# Minibinder designs against sulfite reductase

The target is sulfite reductase from Alphaproteobacteria.

Target sequence: MPQKIITANRLIDGEVVWLGPDGDWVEAVAAAAIFDAAALEVGMEGARRGVAAGLVVDPLAIDVVLRGGAPVPSRLRERIRAFGPTVHPDYGKQADGKGTHP

Starting binder: SSEEDKKELERALRIAKIILKLVEEGLSKENREIIRKLFKEFLPMPGGMSEKLFDAQWDKYSKEQWKKLVEREIKMYEEMLKKEQ

Predicted complex (target, then binder):
């Protein structure tokens, strides 16, 4: 059965997030809500609410397969998004780059 | 397939190393444009950024921040390739 999860980037720090089952945005893909075809539009409506509330940007539904009950993105690019390094807030703490050019 | 994934990872690693060299040479306007093109055409967006976020924040990252991000990507590709062995 084709199944999807919904990803976005959190506005305040750019972090990769996933729409969770309670309508909140979670950081771990393992906690993402899984949507079949019948539920996908309800999920995307929730994602659009997150955009309208200023919580996230650029929501996108991506294809997954289940491995041991956990969602795993079908494409390599999306697995890298789910399990790879992120732009984590270290960027904000390294503010010394604001006024310095090499 | 696993073989296609391995080939994609090997290409990604080669291109990420080119990007690291460009970052280390300096983030001149010319080098920034080359790096941007390499990411957009050949690599997943760095750090999990959406394409829109990358475009909006591209010029705000320092040389050190770009270096750190690219080094993390290289380490990830290397580890994934070891697991494909």
């Amino acid at each position: 059965m084709p199944q999807k999860i919904i990803t976005a980037n959190r506005l305040i720090d750019g972090e990769v997030v996933w729409l969770g089952p309670d309508g909140d945005w979670v950081e771990a893909v393992a906690a993402a809500a899984i949507f079949d075809a019948a539920a996908l539009e309800v999920g995307m409506e929730g994602a659009r609410r997150g955009v309208a509330a200023g919580l996230v940007v650029d929501p996108l539904a991506i294809d997954v397969v289940l491995r041991g009950g956990a969602p795993v993105p079908s494409r390599l690019r999306e697995r890298i998004r789910a399990f790879g390094p992120t732009v984590h807030p270290d960027y904000g703490k390294q503010a010394d780059g604001k006024g310095t050019h090499p | 397939s696993s073989e296609e994934d391995k080939k994609e990872l090997e290409r990604a690693l080669r291109i990420a190393k080119i990007i690291l060299k460009l970052v280390e040479e300096g983030l001149s306007k010319e080098n920034r444009e080359i790096i941007r093109k390499l990411f957009k055409e050949f690599l997943p967006m760095p750090g999990g950024m959406s394409e829109k976020l990358f475009d909006a924040q591209w010029d705000k990252y320092s040389k050190e921040q770009w270096k750190k991000l690219v080094e993390r990507e290289i380490k990830m590709y290397e580890e994934m390739l070891k697991k494909e062995q």

All structures and binding effects here come from computation rather than experiment.

## Q65E and L69I

The starting binder is the first template, the best design so far, on which edits are made. What do Q65E and L69I in its helix 4 do?

Result: Predicted binding is about the same, so the template stays. Originally, Q65 grazes target Y91, and L69 grazes target T86 and V87. The new design cannot be placed reliably, leaving its contacts unknown.

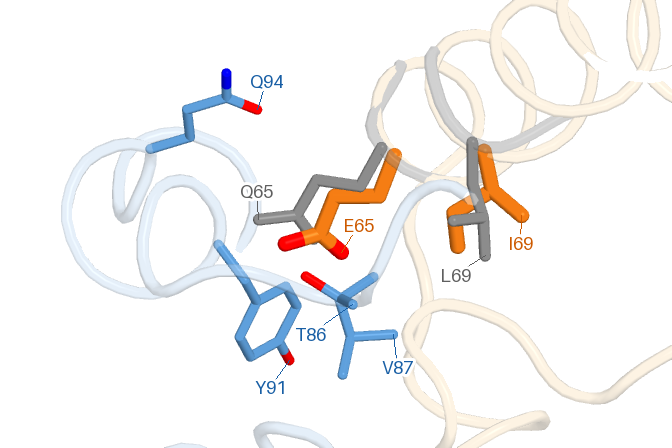
Q65E and L69I overlaid on the template pose near target T86, V87 and Y91, with old side chains gray, new ones orange and target residues blue. These views use one predicted model apiece and draw its polar contacts as dashes; the description keeps to bonds found in a majority of the models.

## E8D and G47A

What follows from E8D in helix 1 with G47A in the binder's loop?

Result: The design is predicted to bind more weakly, and its pose is uncertain. In the template, E8 rests against target L76, and G47 shares a backbone hydrogen bond with target V87. Aspartate shortens the reach and alanine restricts the backbone, so either could be responsible.

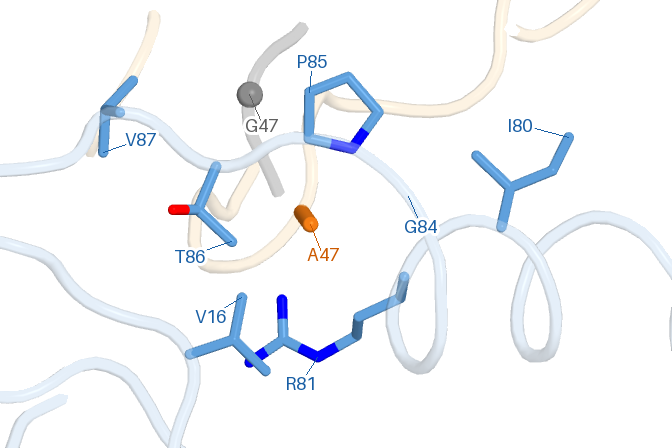
G47A overlaid on the template pose near target R81, T86 and V87.

## F42Y

Does adding a hydroxyl through the loop edit F42Y matter?

Result: Predicted binding hardly changes. Both rings only brush target R77, and the hydroxyl appears to find no partner.

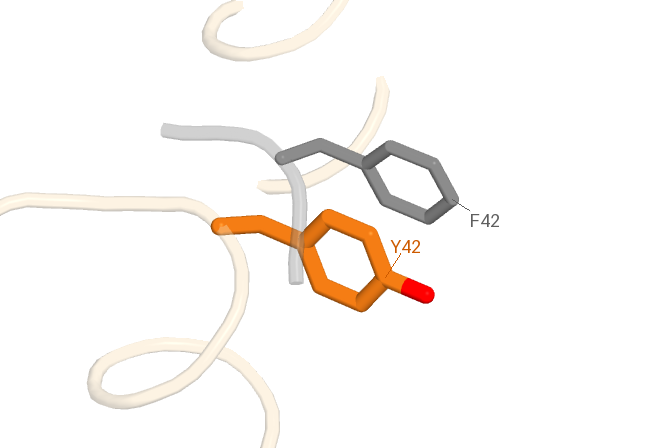
The binder edit F42Y.

## P46W

How does the loop take the bulkier side chain of P46W?

Result: This design is expected to bind about as tightly as the template. Tryptophan lies against target V87, which proline only grazed, but the pose shifts and the loop loses backbone hydrogen bonds to target V87, R81 and N9. Gains and losses may cancel.

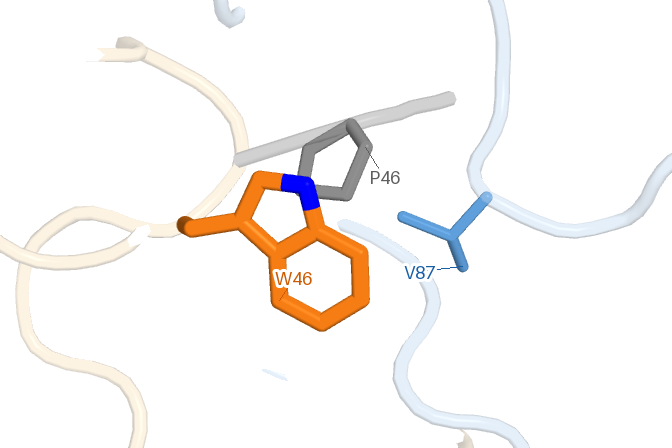
P46W beside target V87, with the old binder overlaid on the new pose.

## L69I

What does L69I in helix 4 do alone?

Result: Modelled binding stays level. Isoleucine gives up leucine's light contact with target T86 and V87. Binder Y61 also leaves target V87, and binder R72 loses its hydrogen bond to target T86, apparently at little cost.

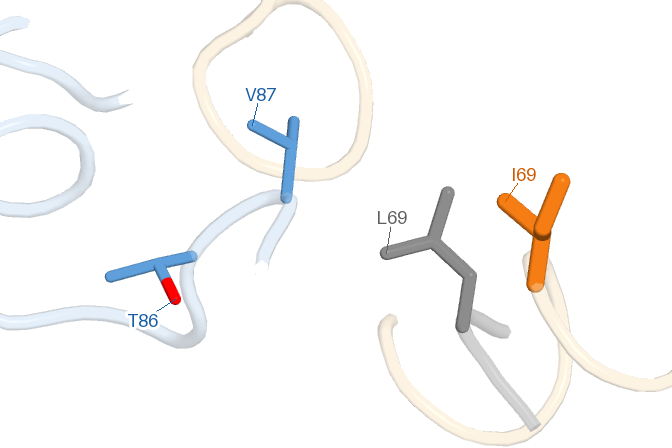
L69I near target T86 and V87.

## K68T

What happens when K68T removes a positive charge from helix 4?

Result: Little changes in predicted binding. Lysine's salt bridge with target D90 disappears, and threonine makes no lasting contact. The bridge probably contributes little, as is common where water competes for the charges.

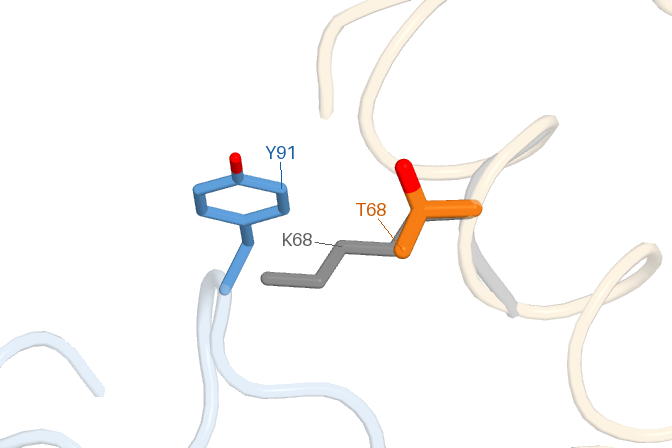
K68T near target Y91, with the old binder overlaid on the new pose.

## K68Q

How does K68Q, a longer neutral replacement, compare with the template?

Result: It is predicted to bind about equally well. Glutamine skims target P89, while the bridge to target D90 and the hydrogen bond between binder G47 and target V87 are lost. Neither seems essential. The starting binder remains the template.

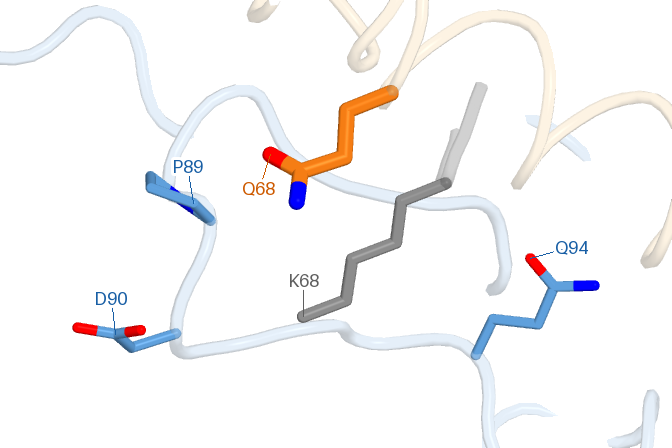
K68Q near target P89, D90 and Q94.

## F42G

What comes of removing a loop side chain with F42G?

Result: The design is predicted to bind far more tightly and becomes the template. Where phenylalanine only brushed target R77, glycine's backbone forms a hydrogen bond with it. Binder S50, L53 and W66 gain packing against target N9, L11 and V87 respectively, though binder G47 and S50 lose backbone hydrogen bonds. Since tyrosine made no difference, shedding the ring or gaining glycine's flexibility may let the loop settle closer.

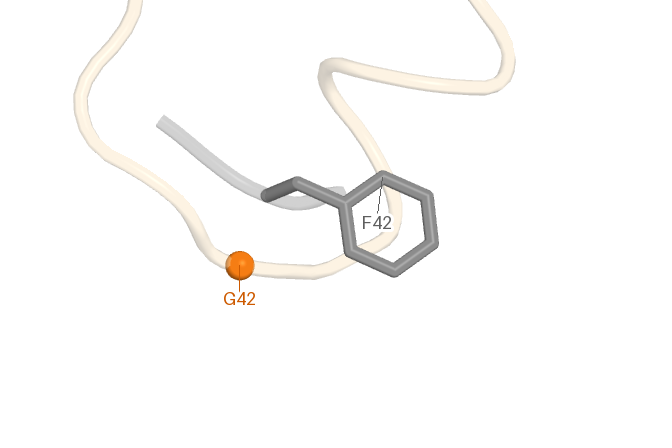
F42G, with the old binder overlaid on the new pose.

## P44N

With G42 in place, what does the nearby loop edit P44N do?

Result: This design is predicted to bind more weakly and is set aside. Proline sits against target R77 and I80, whereas asparagine only grazes them. Binder Y77 also leaves target I80, and new packing by binder L43 apparently fails to compensate.

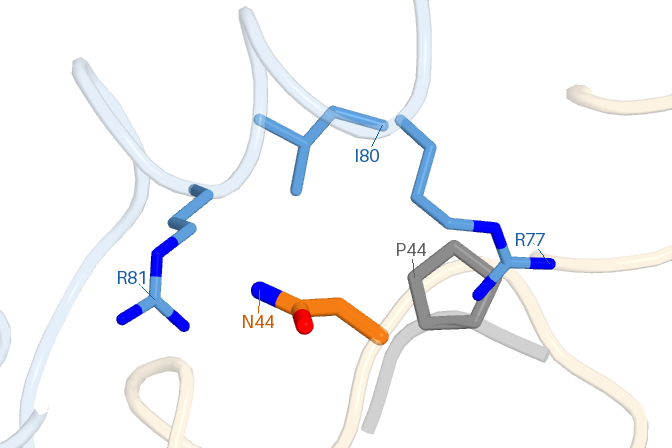
P44N near target R77, I80 and R81.

## L43R and R72I

How does L43R in the loop combine with R72I in helix 4?

Result: Weaker binding is predicted. Binder position 43 loses its faint contact with target R77, and position 72 keeps target P85 but loses P89. Binder P44 also comes away from target I80. Reduced packing may explain the decline, but neither edit is isolated.

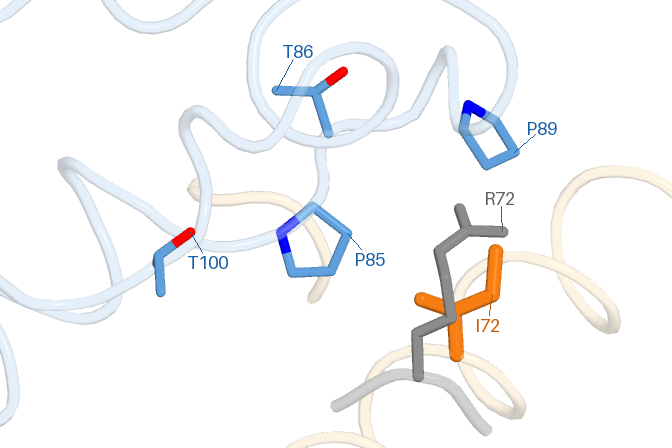
R72I near target P85, T86 and P89.

## K52G and Y77W

What is the effect of K52G in helix 3 with Y77W in helix 4?

Result: The pair is predicted to bind far more weakly, with no dependable pose. In the template, K52 lies along target D58 and forms a salt bridge with it, while Y77 meets target I80. Glycine could destabilize the helix, or tryptophan could crowd the interface.

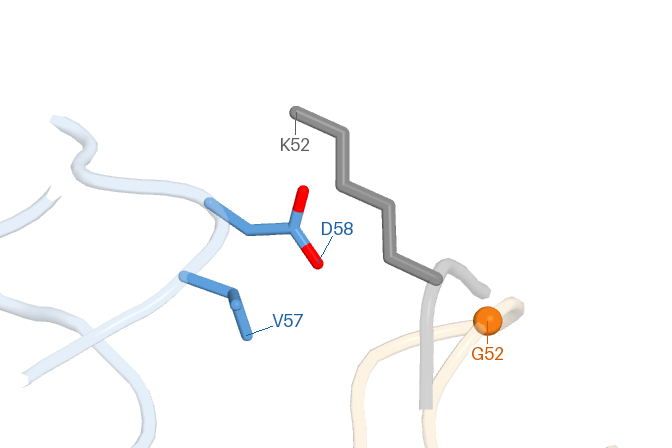
K52G near target V57 and D58.

## P44N and W58A

What if the loop edit P44N comes with W58A in helix 3?

Result: The design is predicted to bind more tightly, and both edits enter the template. N44 now lies against target R77 and hydrogen-bonds to its backbone, while binder M49 gains contact with target G14. Because P44N alone did worse on the same template, W58A makes the difference in this pairing. Neither W58 nor A58 steadily touches the target, so the effect is presumably indirect.

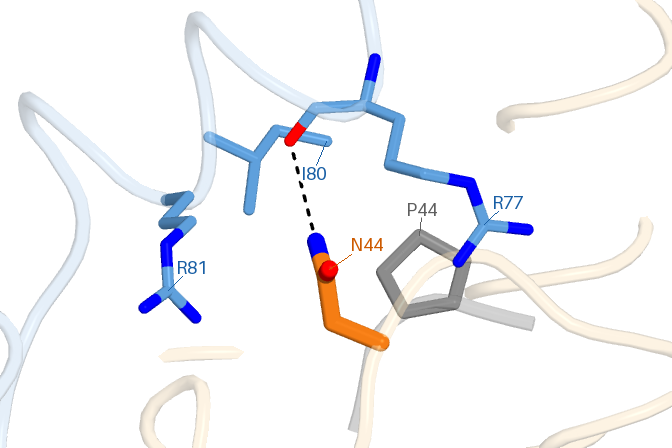
P44N beside target R77, I80 and R81.

## M49H and Q65L

How do M49H in the loop and Q65L in helix 4 fare?

Result: Predicted binding is much weaker. Histidine loses methionine's contact with target G14, while position 65 trades a light touch on target V87 for packing against D13. The pose shifts, and binder helix 1 loses contacts with target L76 and R79. Either edit could drive that movement.

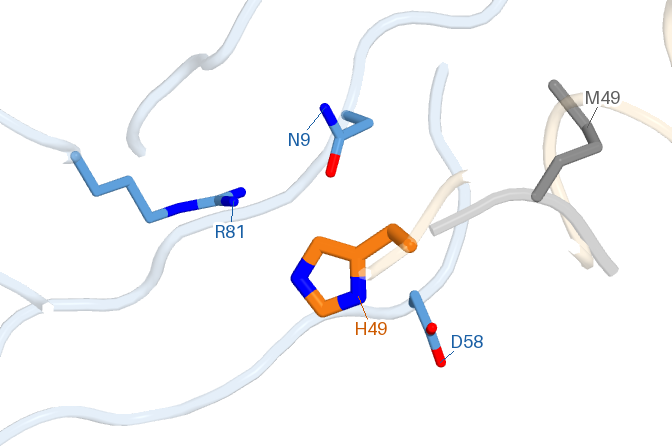
M49H near target N9, D58 and R81, with the old binder overlaid on the new pose.

## K52L and Y77F

Do the nonpolar edits K52L in helix 3 and Y77F in helix 4 change anything?

Result: Computed binding is similar, and neither is kept. Leucine gives up the salt bridge and scarcely reaches target D58. Phenylalanine sits more closely against target I80 than tyrosine did, and binder F39 meets target R77. The bridge is either dispensable or offset by this packing.

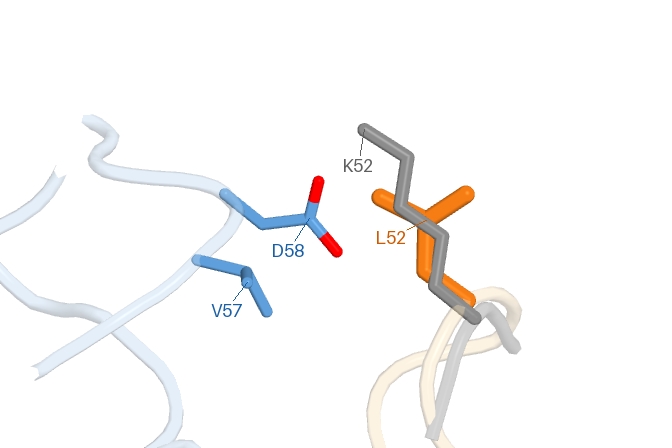
K52L near target V57 and D58.

## E8D and L69R

What does E8D in helix 1 do alongside L69R in helix 4?

Result: The design is expected to bind far more weakly. Arginine keeps leucine's packing on target P85, T86 and V87 and adds hydrogen bonds to the backbone there. However, position 8 loses its slight contact with target L76, and binder N44 loses its bond to target R77. Partly burying a charge may be costly, but E8D also appeared in an earlier design predicted to bind more weakly, so the cause is unresolved.

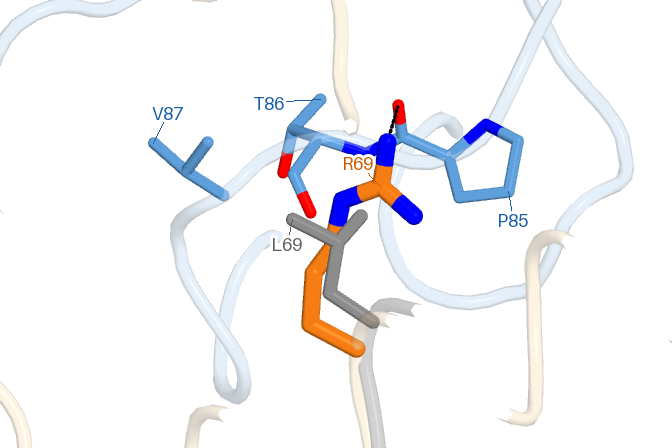
L69R near target P85, T86 and V87.

## Q57M

What happens when Q57M replaces an amide in helix 3 with a thioether?

Result: Tighter binding is predicted, making this the template. Both side chains lie against target D13 and G14, but methionine may cover them at a lower cost in shed water. Binder K60 also gains contact with target D13, and binder M80 with target P102.

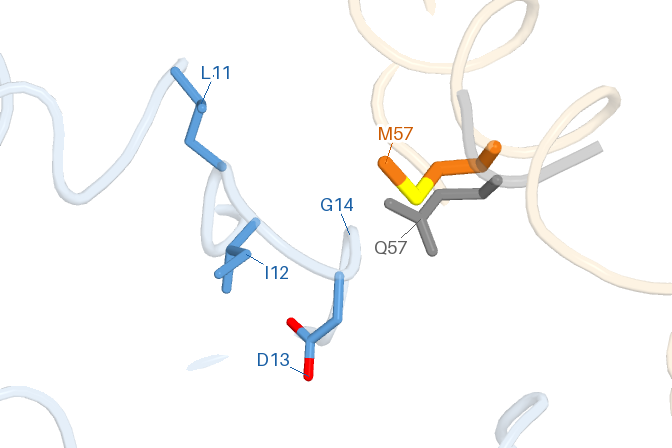
Q57M beside target L11, I12, D13 and G14.

## M76I

Does M76I, exchanging one hydrophobic residue for another in helix 4, matter?

Result: The design is predicted to bind far more weakly. Methionine spans target I80, G84, P85, T100 and H101, whereas isoleucine retains only I80 and G84. The pose shifts, breaking contacts with target L76, R77 and R79. This site seems to need a reach and flexibility that the shorter, branched side chain lacks.

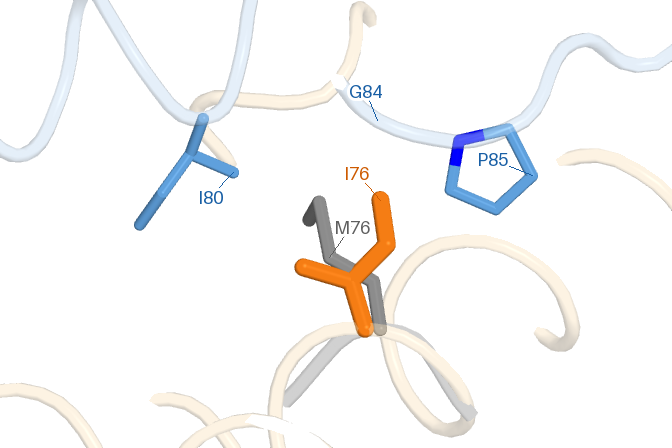
M76I near target I80, G84 and P85, with the old binder overlaid on the new pose.

## R72L

How does helix 4 respond to R72L?

Result: Predicted binding holds steady, and the template keeps arginine. Leucine loses the hydrogen bond to target Q94 but still covers P85 and P89, suggesting that nonpolar contact with these prolines matters more.

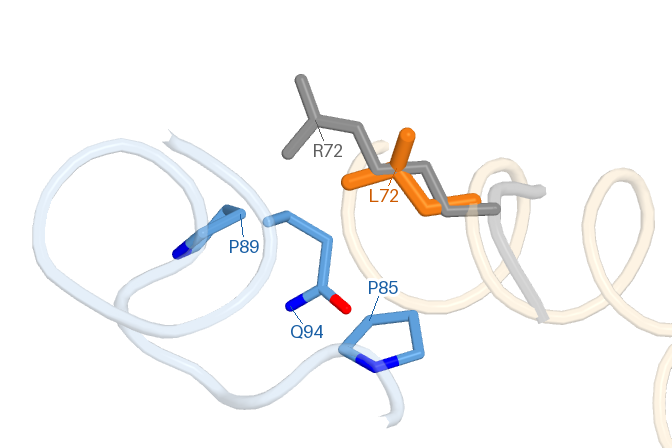
R72L near target P85, P89 and Q94.

## L69I

What does L69I in helix 4 do on the present template?

Result: Again, predicted binding is essentially unchanged, and the edit is not kept. Isoleucine retains target T86 and V87 but loses P85. Binder Y61 leaves target H88, and binder R72 trades target P89 for Y91. This region appears to tolerate modest repacking.

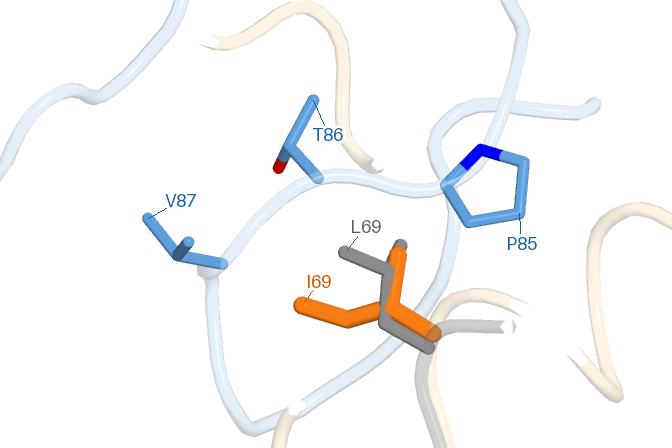
L69I beside target P85, T86 and V87.

## The best design

The best design carries F42G, P44N, Q57M and W58A, and is predicted to bind far more tightly than the starting binder.

Final sequence: SSEEDKKELERALRIAKIILKLVEEGLSKENREIIRKLFKEGLNMPGGMSEKLFDAMADKYSKEQWKKLVEREIKMYEEMLKKEQ

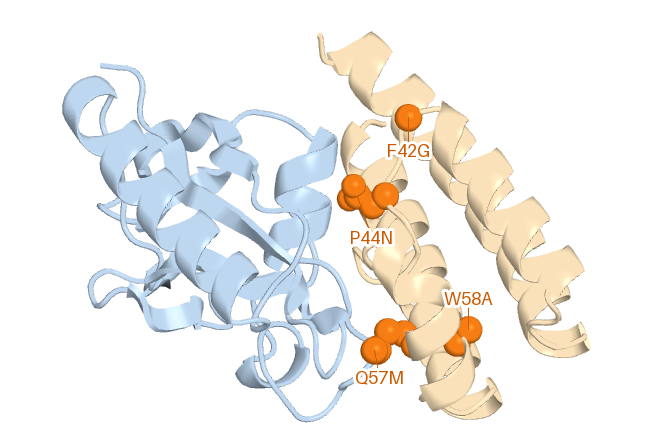
The final complex, with the target pale blue, the binder pale orange and the side chains changed from the start as orange spheres.

## What this target wants from a binder

The predictions favor a binder loop that hydrogen-bonds to target R77, R81, N9 and D58 through N44, G48 and S50. They prefer glycine to an aromatic ring at binder position 42, and favor asparagine at 44 only alongside A58.

On the helices, they favor flexible nonpolar side chains: binder M57 over target D13 and G14, and especially binder M76 reaching from target I80 to H101. Leucine or isoleucine suits binder position 69 beside target T86 and V87, and arginine or leucine suits position 72 against target P85 and P89. Binder D5 and L9 hold helix 1 against target R79 and L76, while the charge at binder position 68 appears optional.

The clearest thing to avoid is isoleucine at binder position 76. The predictions also disfavor E8D with G47A or L69R, L43R with R72I, K52G with Y77W, and M49H with Q65L, though these warnings apply to the pairs rather than to either edit alone.